# Editing a nanobody against NatC

The target is the eukaryotic N-terminal methionine N(alpha)-acetyltransferase NatC.

Target sequence: MPEITYAPYTPTLEPSQLESIRTLISSDLSEPYSIYVYRYFLYQWGDLCYMAMSEDKMIGVVVSKLETHRGGPLRGYIAMLAVKQEYRGRGIATNLVKMAIKAMIERDADEVALETEITNTAAMRLYEGLGFLRSKRLHRYYLNGNSAFRLVLPLKSQVPAHAHGRGYLEEGEDEEGCCGHDHEHGEGGHEHVH

Starting nanobody, numbered sequentially along the chain: QLQLVESGGGLVQPGGSLRLSCEASGFTSGILKTGWYRQAPGKQRELVAFIFRSGHTNYADSVKGRFTISRDNAKNTVYLQMNSLRPEDTAIYYCAADSIFRPADGLYWGKGTPVTVSS

Computed backbone of the complex, before any changes:
Amino acid sequence: MPEITYAPYTPTLEPSQLESIRTLISSDLSEPYSIYVYRYFLYQWGDLCYMAMSEDKMIGVVVSKLETHRGGPLRGYIAMLAVKQEYRGRGIATNLVKMAIKAMIERDADEVALETEITNTAAMRLYEGLGFLRSKRLHRYYLNGNSAFRLVLPLKSQVPAHAHGRGYLEEGEDEEGCCGHDHEHGEGGHEHVH
Amino acid sequence: QLQLVESGGGLVQPGGSLRLSCEASGFTSGILKTGWYRQAPGKQRELVAFIFRSGHTNYADSVKGRFTISRDNAKNTVYLQMNSLRPEDTAIYYCAADSIFRPADGLYWGKGTPVTVSS
């Protein structure tokens, strides 16, 4: 029974850790991200990125960032989440997400957001089980034409949701037209594998 | 560590009401959701209701419309208002919480408070 340990990304080990993260995430994607995408997140928010290790081998990772969203809330963002196939179903992805959320709470984040395919039932179950709410349905968000949900976890107790100024989806609602399909370059179209 | 203490259980007649309380102490800042499970003799423990950090709620189908979960953040307390009680609601009611400090395979649990609905 392999022992699973967790550690944050360490900038002083960047060449080794960056390559391991890139390899792990790329192996589960049909279209790999450029090295620039990984450096964008890891250079600026490496302390919000966590790795799951089995002995000395990286078997899972969460990549995230924290910044003000459109002049409004301080928003954590889970950009990438991956667990090696042979290690799935053990709660590793949930542990990684919890560590990222904890780090964001410690930095006074207002909320956490992400996108995932509407058909990714495992991801939807994971995030909704932690309290994420469906904020938007993004029509044909991914390059393969698949739609996504934007999921949001409010971290602070504010005015009730009806006074929030931004509603959450009821089943079947779509946001079309000028919605946020235009990713902040290097951040959009992310896949979550767990 | 996080501790959960239930109160408010007891004996009540069918059609009656009870309000259960769950007071959290310790590392409460990491709680993601708090709620209630129940276990009747000889049956599996089943979810009753949760309230998430956001205030959003979730209920088991068997209690929708009769039970209401609510939270008082100032007191670190979650309430379960149980109305129109039936004999099949008889169970030990457990407070449970999910926290960022707990691995995915575990919830924090209270000791339980018994509820008996009987004439």
């Amino acid at each position: 029974m392999p022992e699973i340990t967790y550690a944050p990304y360490t900038p002083t080990l960047e060449p080794s850790q960056l390559e391991s993260i890139r390899t792990l995430i790329s192996s589960d994607l049909s279209e790999p991200y450029s090295i620039y995408v990984y450096r964008y997140f890891l250079y600026q928010w490496g302390d919000l990125c966590y790795m799951a290790m089995s002995e000395d081998k990286m078997i899972g990772v969460v990549v995230s960032k924290l910044e003000t969203h459109r002049g409004g809330p301080l928003r954590g963002y889970i950009a990438m989440l991956a667990v090696k196939q042979e290690y799935r179903g053990r709660g590793i992805a949930t542990n990684l997400v919890k560590m990222a959320i904890k780090a964001m709470i410690e930095r006074d984040a207002d909320e956490v957001a992400l996108e995932t395919e509407i058909t990714n039932t495992a991801a939807m179950r994971l995030y909704e089980g932690l309290g994420f709410l469906r904020s938007k349905r993004l029509h044909r968000y991914y390059l393969n034409g698949n739609s996504a949900f934007r999921l949001v976890l409010p971290l602070k107790s504010q005015v009730p949701a009806h006074a929030h100024g931004r509603g959450y989806l009821e089943e079947g609602e779509d946001e079309e037209g000028c919605c946020g399909h235009d990713h902040e370059h290097g951040e959009g179209g992310h896949e979550h594998v767990h | 560590q996080l501790q959960l203490v239930e109160s408010g259980g007891g004996l009540v007649q069918p059609g009656g009401s009870l309000r259960l309380s769950c007071e959290a102490s310790g590392f409460t800042s990491g709680i993601l959701k708090t709620g209630w499970y129940r276990q009747a003799p000889g049956k599996q423990r089943e979810l009753v209701a949760f309230i998430f950090r956001s205030g959003h709620t979730n209920y088991a189908d068997s209690v929708k419309g009769r039970f209401t979960i609510s939270r008082d953040n100032a007191k670190n307390t979650v309430y379960l208002q149980m109305n129109s009680l039936r004999p099949e609601d008889t169970a030990i009611y457990y407070c449970a919480a999910d926290s960022i400090f707990r691995p995915a395979d575990g919830l924090y649990w209270g000791k339980g408070t018994p509820v008996t609905v009987s004439s």

Every structure and change in binding here is a computed prediction, not a measurement.

## Step 1: F52W

Problem: The binder's Phe52, in CDR2, rests against the target's Leu130 and Gly131. Would tryptophan here be worth keeping?

Solution: No, predicted binding declines, and the starting design stays. The variant has no reliable pose, but the larger ring may fit poorly so close to the target's backbone.

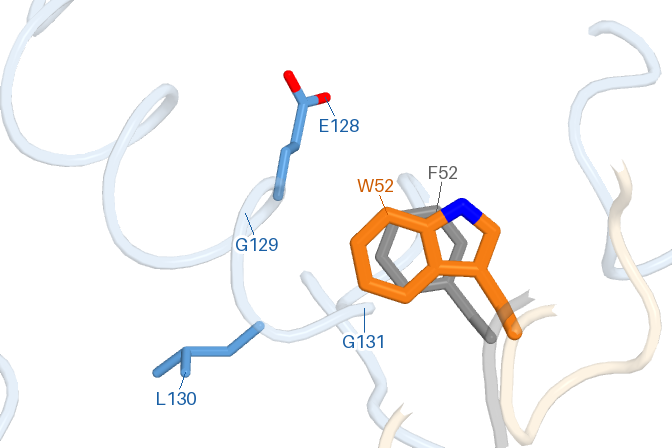
F52W beside target Leu130 and Gly131, with the old side chain gray, the new one orange and target residues blue. Only one of the repeated predictions is pictured each time, with dashes for its possible hydrogen bonds; the discussion ignores those that don't recur across predictions.

## Step 2: H56S

Problem: His56 in the binder's CDR2 lies against target Leu133. Which way does serine shift affinity?

Solution: Downward; predicted affinity drops sharply, so histidine stays. The complex cannot be modelled with confidence. Serine is probably too short to cover the leucine as the ring does.

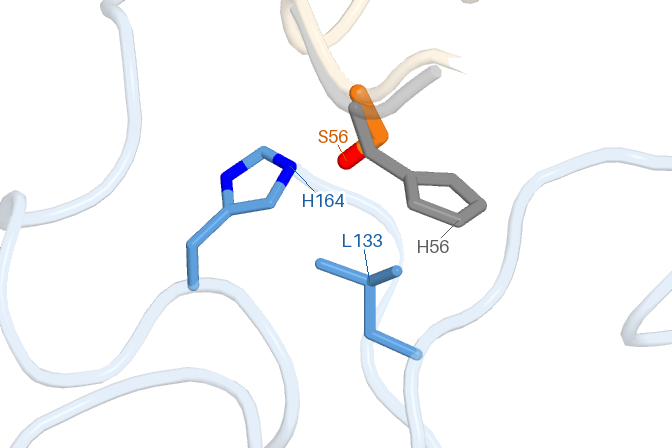
H56S with target Leu133 and His164.

## Step 3: K33P and F52V

Problem: The binder's Lys33, in CDR1, hydrogen-bonds to the backbone of target Gly129, while Phe52 covers the adjoining Leu130 and Gly131. What do proline at 33 and valine at 52 do to complex formation?

Solution: It is predicted to be strongly disfavoured, and neither edit is kept. No dependable pose emerges. Proline cannot donate that hydrogen bond and valine offers less packing surface, so either or both could be responsible.

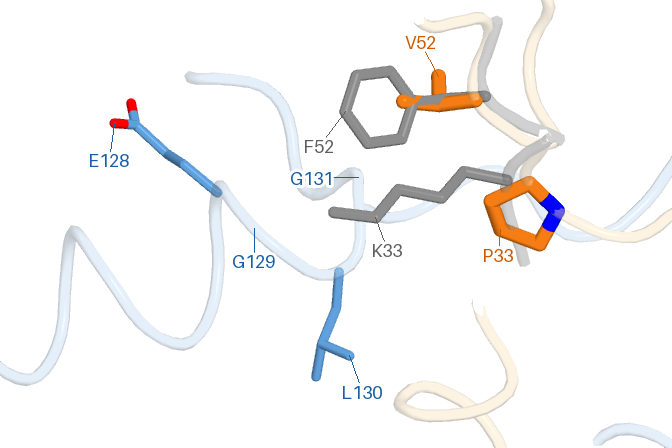
K33P and F52V, laid onto the earlier pose, near target Gly129, Leu130 and Gly131.

## Step 4: P103Q

Problem: Pro103 in the binder's CDR3 only grazes target Asn95 and Lys98. Does glutamine push affinity up or down?

Solution: Far down, the prediction says, so proline remains. There is no trustworthy pose, and such light contacts hardly explain the loss. Proline's rigid backbone may help shape the loop.

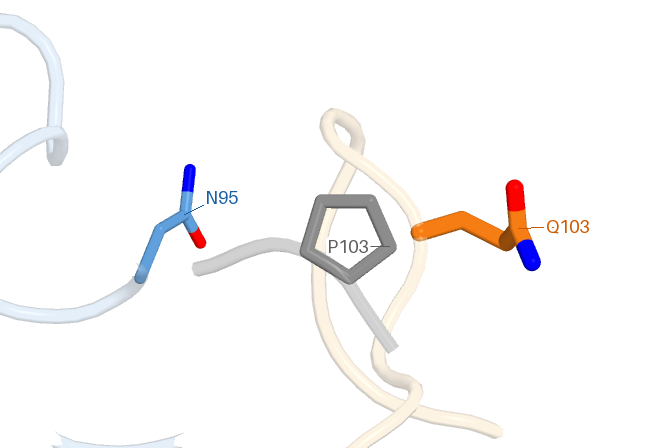
P103Q, overlaid on the earlier pose, beside target Asn95.

## Step 5: D98S

Problem: The binder's Asp98, in CDR3, forms a salt bridge with the target's Lys98. Would serine be worth adopting?

Solution: No, computed binding falls steeply, and the binder's placement becomes uncertain. A neutral serine cannot replace the charge pairing, which likely anchors this loop.

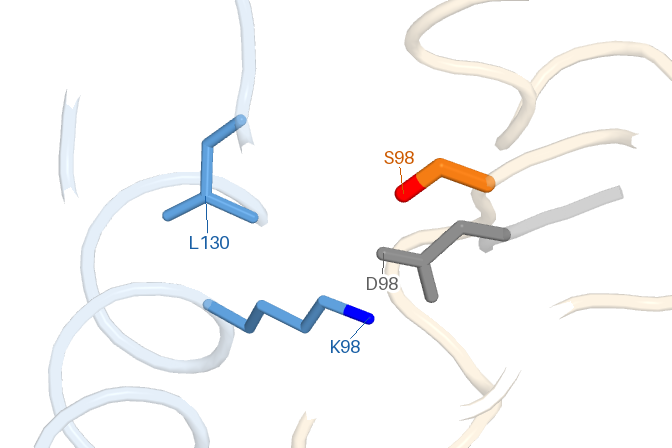
D98S with target Lys98 and Leu130.

## Step 6: S54T and A104V

Problem: The binder's Ser54, in CDR2, touches target Pro154. Its Ala104, in CDR3, sits against target Gly91 and Thr94 and makes a backbone hydrogen bond to Asn95. Where do threonine at 54 and valine at 104 send affinity?

Solution: Downward; a large drop is predicted, and both edits are discarded. No clear pose is available. Each edit adds a branch near the backbone that might crowd a close contact, but their effects cannot be separated.

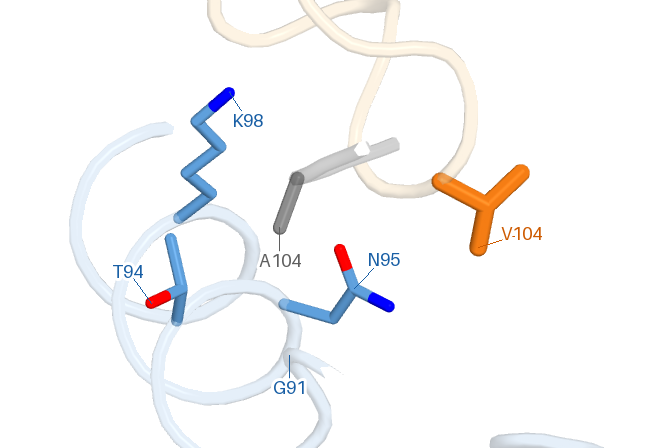
A104V, placed on the earlier pose, among target Gly91, Thr94, Asn95 and Lys98.

## Step 7: F101I

Problem: Phe101 in the binder's CDR3 leans on Lys102 in a target helix. How does isoleucine affect complex formation?

Solution: The complex is predicted to be much less favoured, so the starting design is still the best so far. The variant finds no convincing pose. A flat aromatic ring may suit lysine's long chain and positive charge better than a branched aliphatic group does.

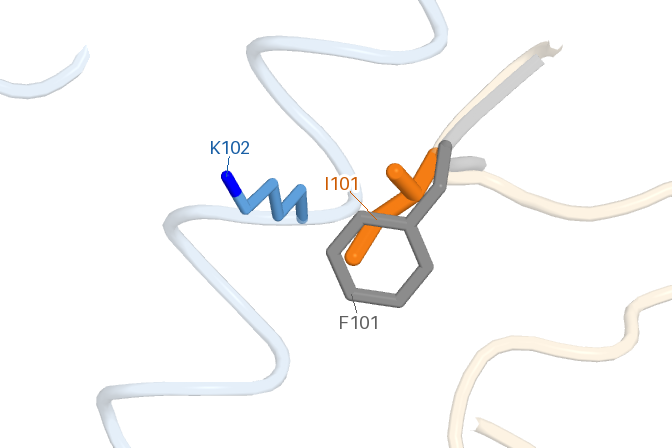
F101I, superimposed on the earlier pose, next to target Lys102.

## Step 8: R53I and F101Y

Problem: The binder's Arg53, in CDR2, lies against target Leu155 and hydrogen-bonds to its backbone, while Phe101 meets target Lys102. Do isoleucine at 53 and tyrosine at 101 move affinity up or down?

Solution: Up, by a large predicted margin, and this becomes the best design so far. Ile53 still contacts Leu155, without the hydrogen bond, and Tyr101 keeps a ring against Lys102. Isoleucine plausibly suits a nonpolar neighbour, and tyrosine adds polarity while staying aromatic. The contacts do not explain so large a gain, however, and neither edit can take sole credit.

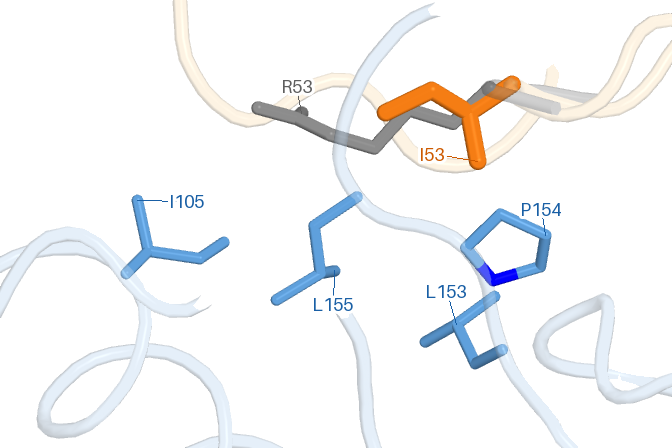
R53I with target Ile105, Leu153, Pro154 and Leu155.

## Step 9: I53S

Problem: The binder's new Ile53 rests on Leu155 in a target loop. Would serine be worth keeping instead?

Solution: Not especially; predicted binding barely changes, and isoleucine stays. Ser53 makes no lasting contact with the target, so packing here seems dispensable. The previous gain may owe more to removing arginine, adding tyrosine, or both.

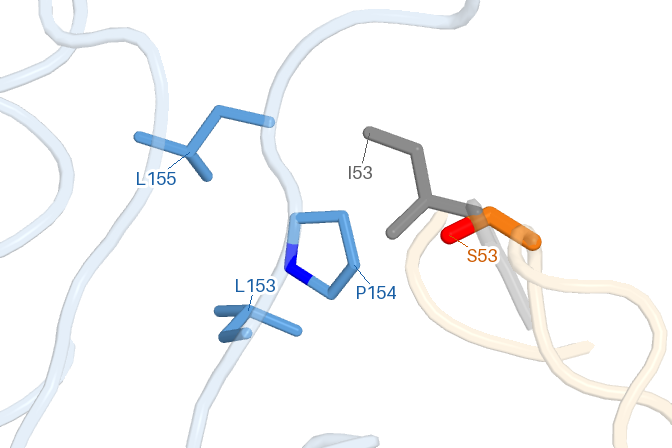
I53S near target Leu153, Pro154 and Leu155.

## Step 10: L32E

Problem: In the best design so far, Leu32 of CDR1 just brushes target Lys98 and Leu130. In which direction does glutamate shift affinity?

Solution: Downward; affinity is expected to fall a long way, and the edit is dropped. The pose is unresolved. Despite the nearby lysine, a charge may be costly beside the nonpolar Leu130.

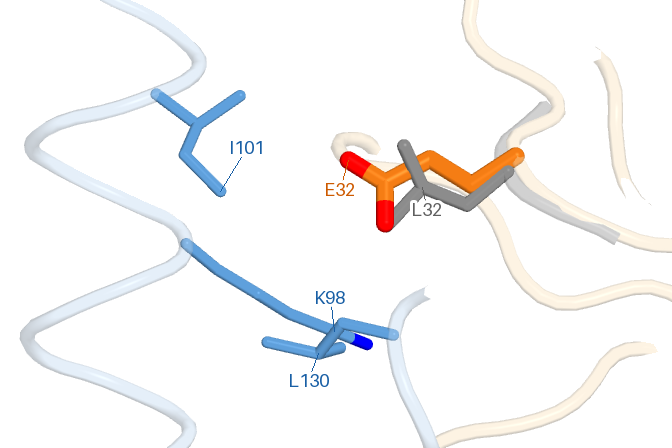
L32E, laid onto the earlier pose, with target Lys98, Ile101 and Leu130.

## Step 11: L32Y

Problem: Tyrosine now replaces the same binder leucine, with its faint contacts to target Lys98 and Leu130. What happens to complex formation?

Solution: It is predicted to be heavily disfavoured, so Leu32 remains. Again there is no reliable pose. With both a charged and a bulky aromatic replacement losing, leucine may supply a nonpolar fit of suitable size, perhaps supporting the binder's own loops.

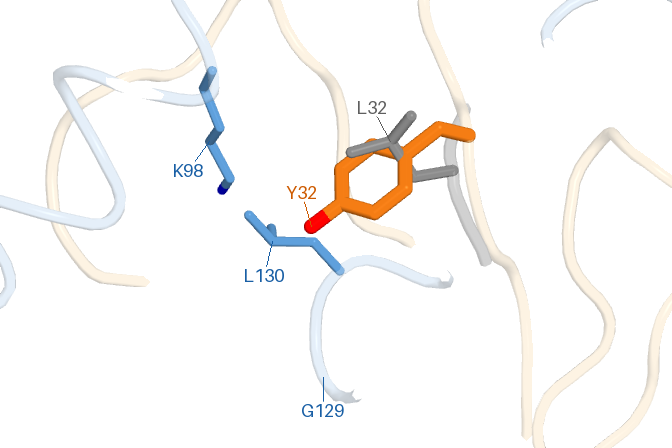
L32Y beside target Lys98, Gly129 and Leu130.

## Step 12: A104G

Problem: The binder's Ala104 contacts target Gly91 and Thr94, and its backbone bonds to Asn95. Would you expect glycine to raise or lower affinity?

Solution: Neither, it seems from the prediction, so alanine stays. Gly104 instead makes a backbone hydrogen bond to target Lys98, and the binder's Asp105 gains a hydrogen bond to target Thr94. These may offset the lost contacts.

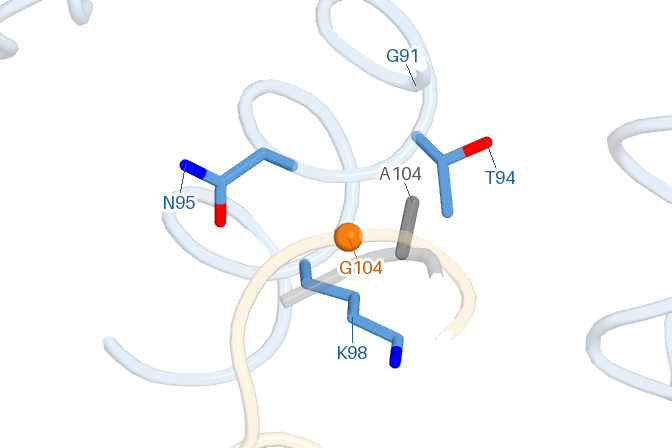
A104G among target Gly91, Thr94, Asn95 and Lys98.

## Step 13: A104E

Problem: The binder's Ala104 still meets target Gly91, Thr94 and Asn95. If glutamate took its place, would it be worth keeping?

Solution: Yes, predicted binding improves, and A104E joins the best design so far. Glu104 only skims target Asn95 and Met99, so direct contacts do not explain the gain. Its negative charge might complement this lysine-bearing helix from a distance.

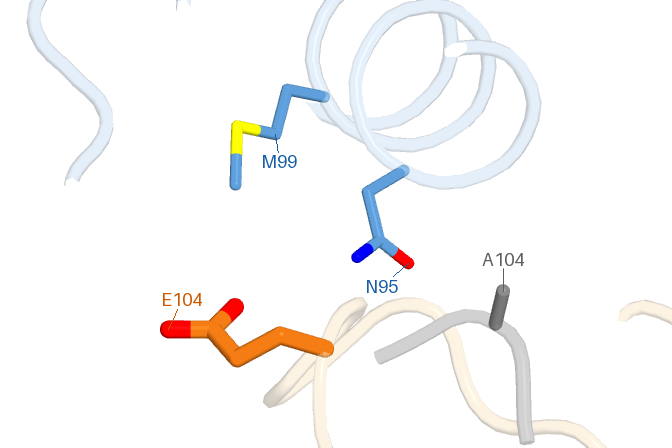
A104E near target Asn95 and Met99, with the old binder laid onto the new pose.

## Step 14: P103Y

Problem: The binder's Pro103 now nestles against target Lys98 and Met99. Which way does tyrosine move affinity?

Solution: Downward; modelled affinity drops greatly, and proline is retained. Tyr103 contacts Met99 and makes a backbone hydrogen bond to target Asn95. The binder's Ser99 also gains a backbone hydrogen bond to target Lys98, and its Tyr101 gains packing against target Lys102. These additions leave the loss unexplained, but as with P103Q, the loop may depend on proline's stiffness.

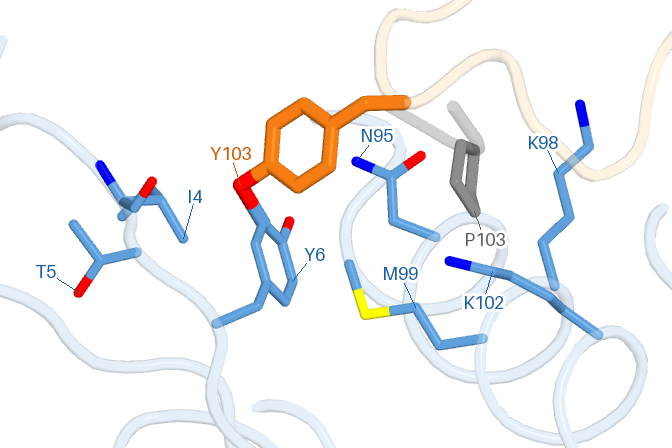
P103Y with target Tyr6, Asn95, Lys98, Met99 and Lys102.

## Step 15: S54R

Problem: The binder's Ser54 sits against Pro154 in a target loop. What does arginine mean for complex formation?

Solution: It is predicted to be far less favourable, so serine stays. Arg54 keeps the Pro154 contact and also reaches target Ala161, which gives no obvious reason for the loss. Confining a long, charged side chain here may cost more than the extra contact returns.

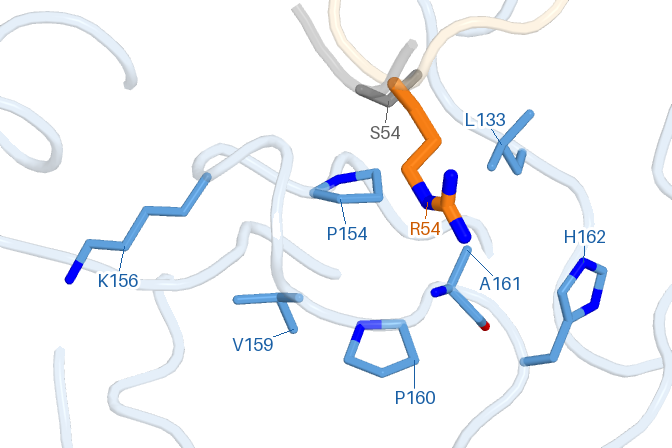
S54R with nearby target residues including Pro154, Lys156 and Ala161.

## Step 16: H56R

Problem: The binder's His56 covers target Leu133. Does arginine push affinity up or down?

Solution: Down, and steeply so in the prediction, leaving histidine in place. No pose can be assigned with confidence. Since serine also loses here, a compact ring probably suits the leucine better than a short polar group or a long charged one.

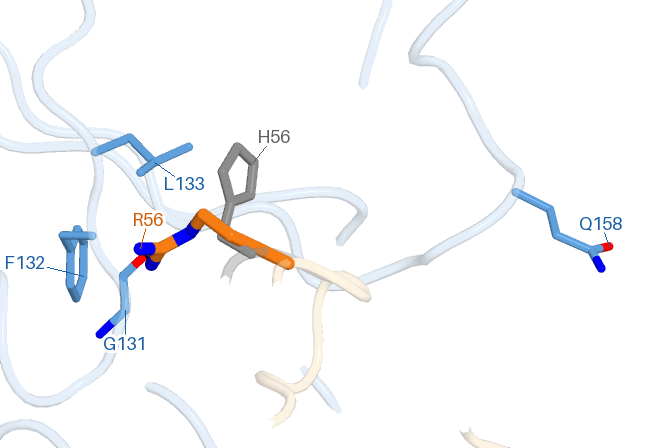
H56R near target Gly131, Phe132, Leu133 and Gln158.

## Step 17: I100V

Problem: Ile100 in the binder's CDR3 presses against Lys98, Ile101 and Lys102 on the target helix. Would valine be worth adopting?

Solution: Yes, computed binding improves, and the edit is kept. Val100 touches the same residues. Elsewhere, the binder's Leu32 now settles against target Leu130, and its Glu104 against target Tyr6 and Met99. The slightly smaller side chain may let the binder seat more closely.

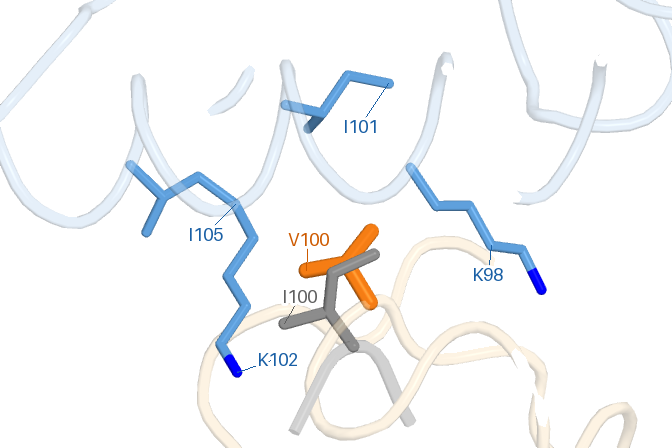
I100V with target Lys98, Ile101, Lys102 and Ile105.

## The design with R53I, I100V, F101Y and A104E

The best design overall carries these four edits. Its interface is modelled with confidence, and it is predicted to bind far better than the start.

Final sequence: QLQLVESGGGLVQPGGSLRLSCEASGFTSGILKTGWYRQAPGKQRELVAFIFISGHTNYADSVKGRFTISRDNAKNTVYLQMNSLRPEDTAIYYCAADSVYRPEDGLYWGKGTPVTVSS

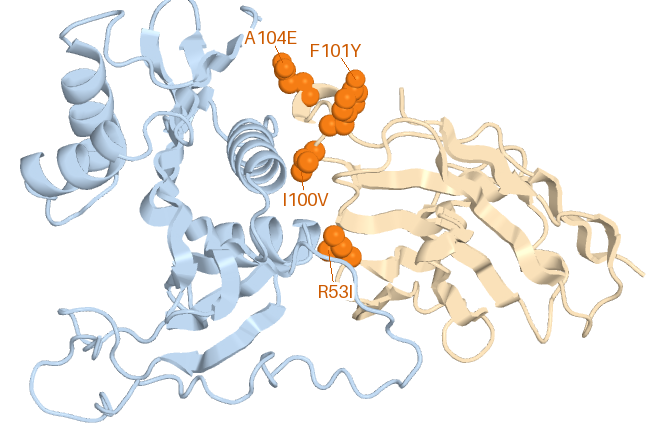
The whole final complex, with the target pale blue, the binder pale orange and the side chains that differ from the start as orange spheres.

## What NatC wants from a binder

Along the target helix bearing Lys98 and Lys102, the predictions favour a CDR3 with an acidic Asp98 for the salt bridge, a compact nonpolar Val100, an aromatic residue at 101 and proline at 103. In the final model, the binder's Tyr101 meets target Lys102 through a backbone hydrogen bond, so its ring's role is less certain. At binder position 104, glutamate ranks above alanine, while glycine roughly matches alanine.

Around target residues 129 to 133, they favour keeping the binder's nonpolar Leu32, its hydrogen-bonding Lys33 (changed only in a pair) and the moderately sized rings of Phe52 and His56. Near target Pro154 and Leu155, they favour the binder's small Ser54, while position 53 accepts isoleucine or serine.

The predictions argue against extra bulk at binder positions 32, 52 and 54, glutamate at 32, serine or arginine at 56, and giving up Asp98, Pro103 or the ring at 101. Added contacts alone are a poor guide, since P103Y and S54R both make new ones and are predicted to bind much more weakly.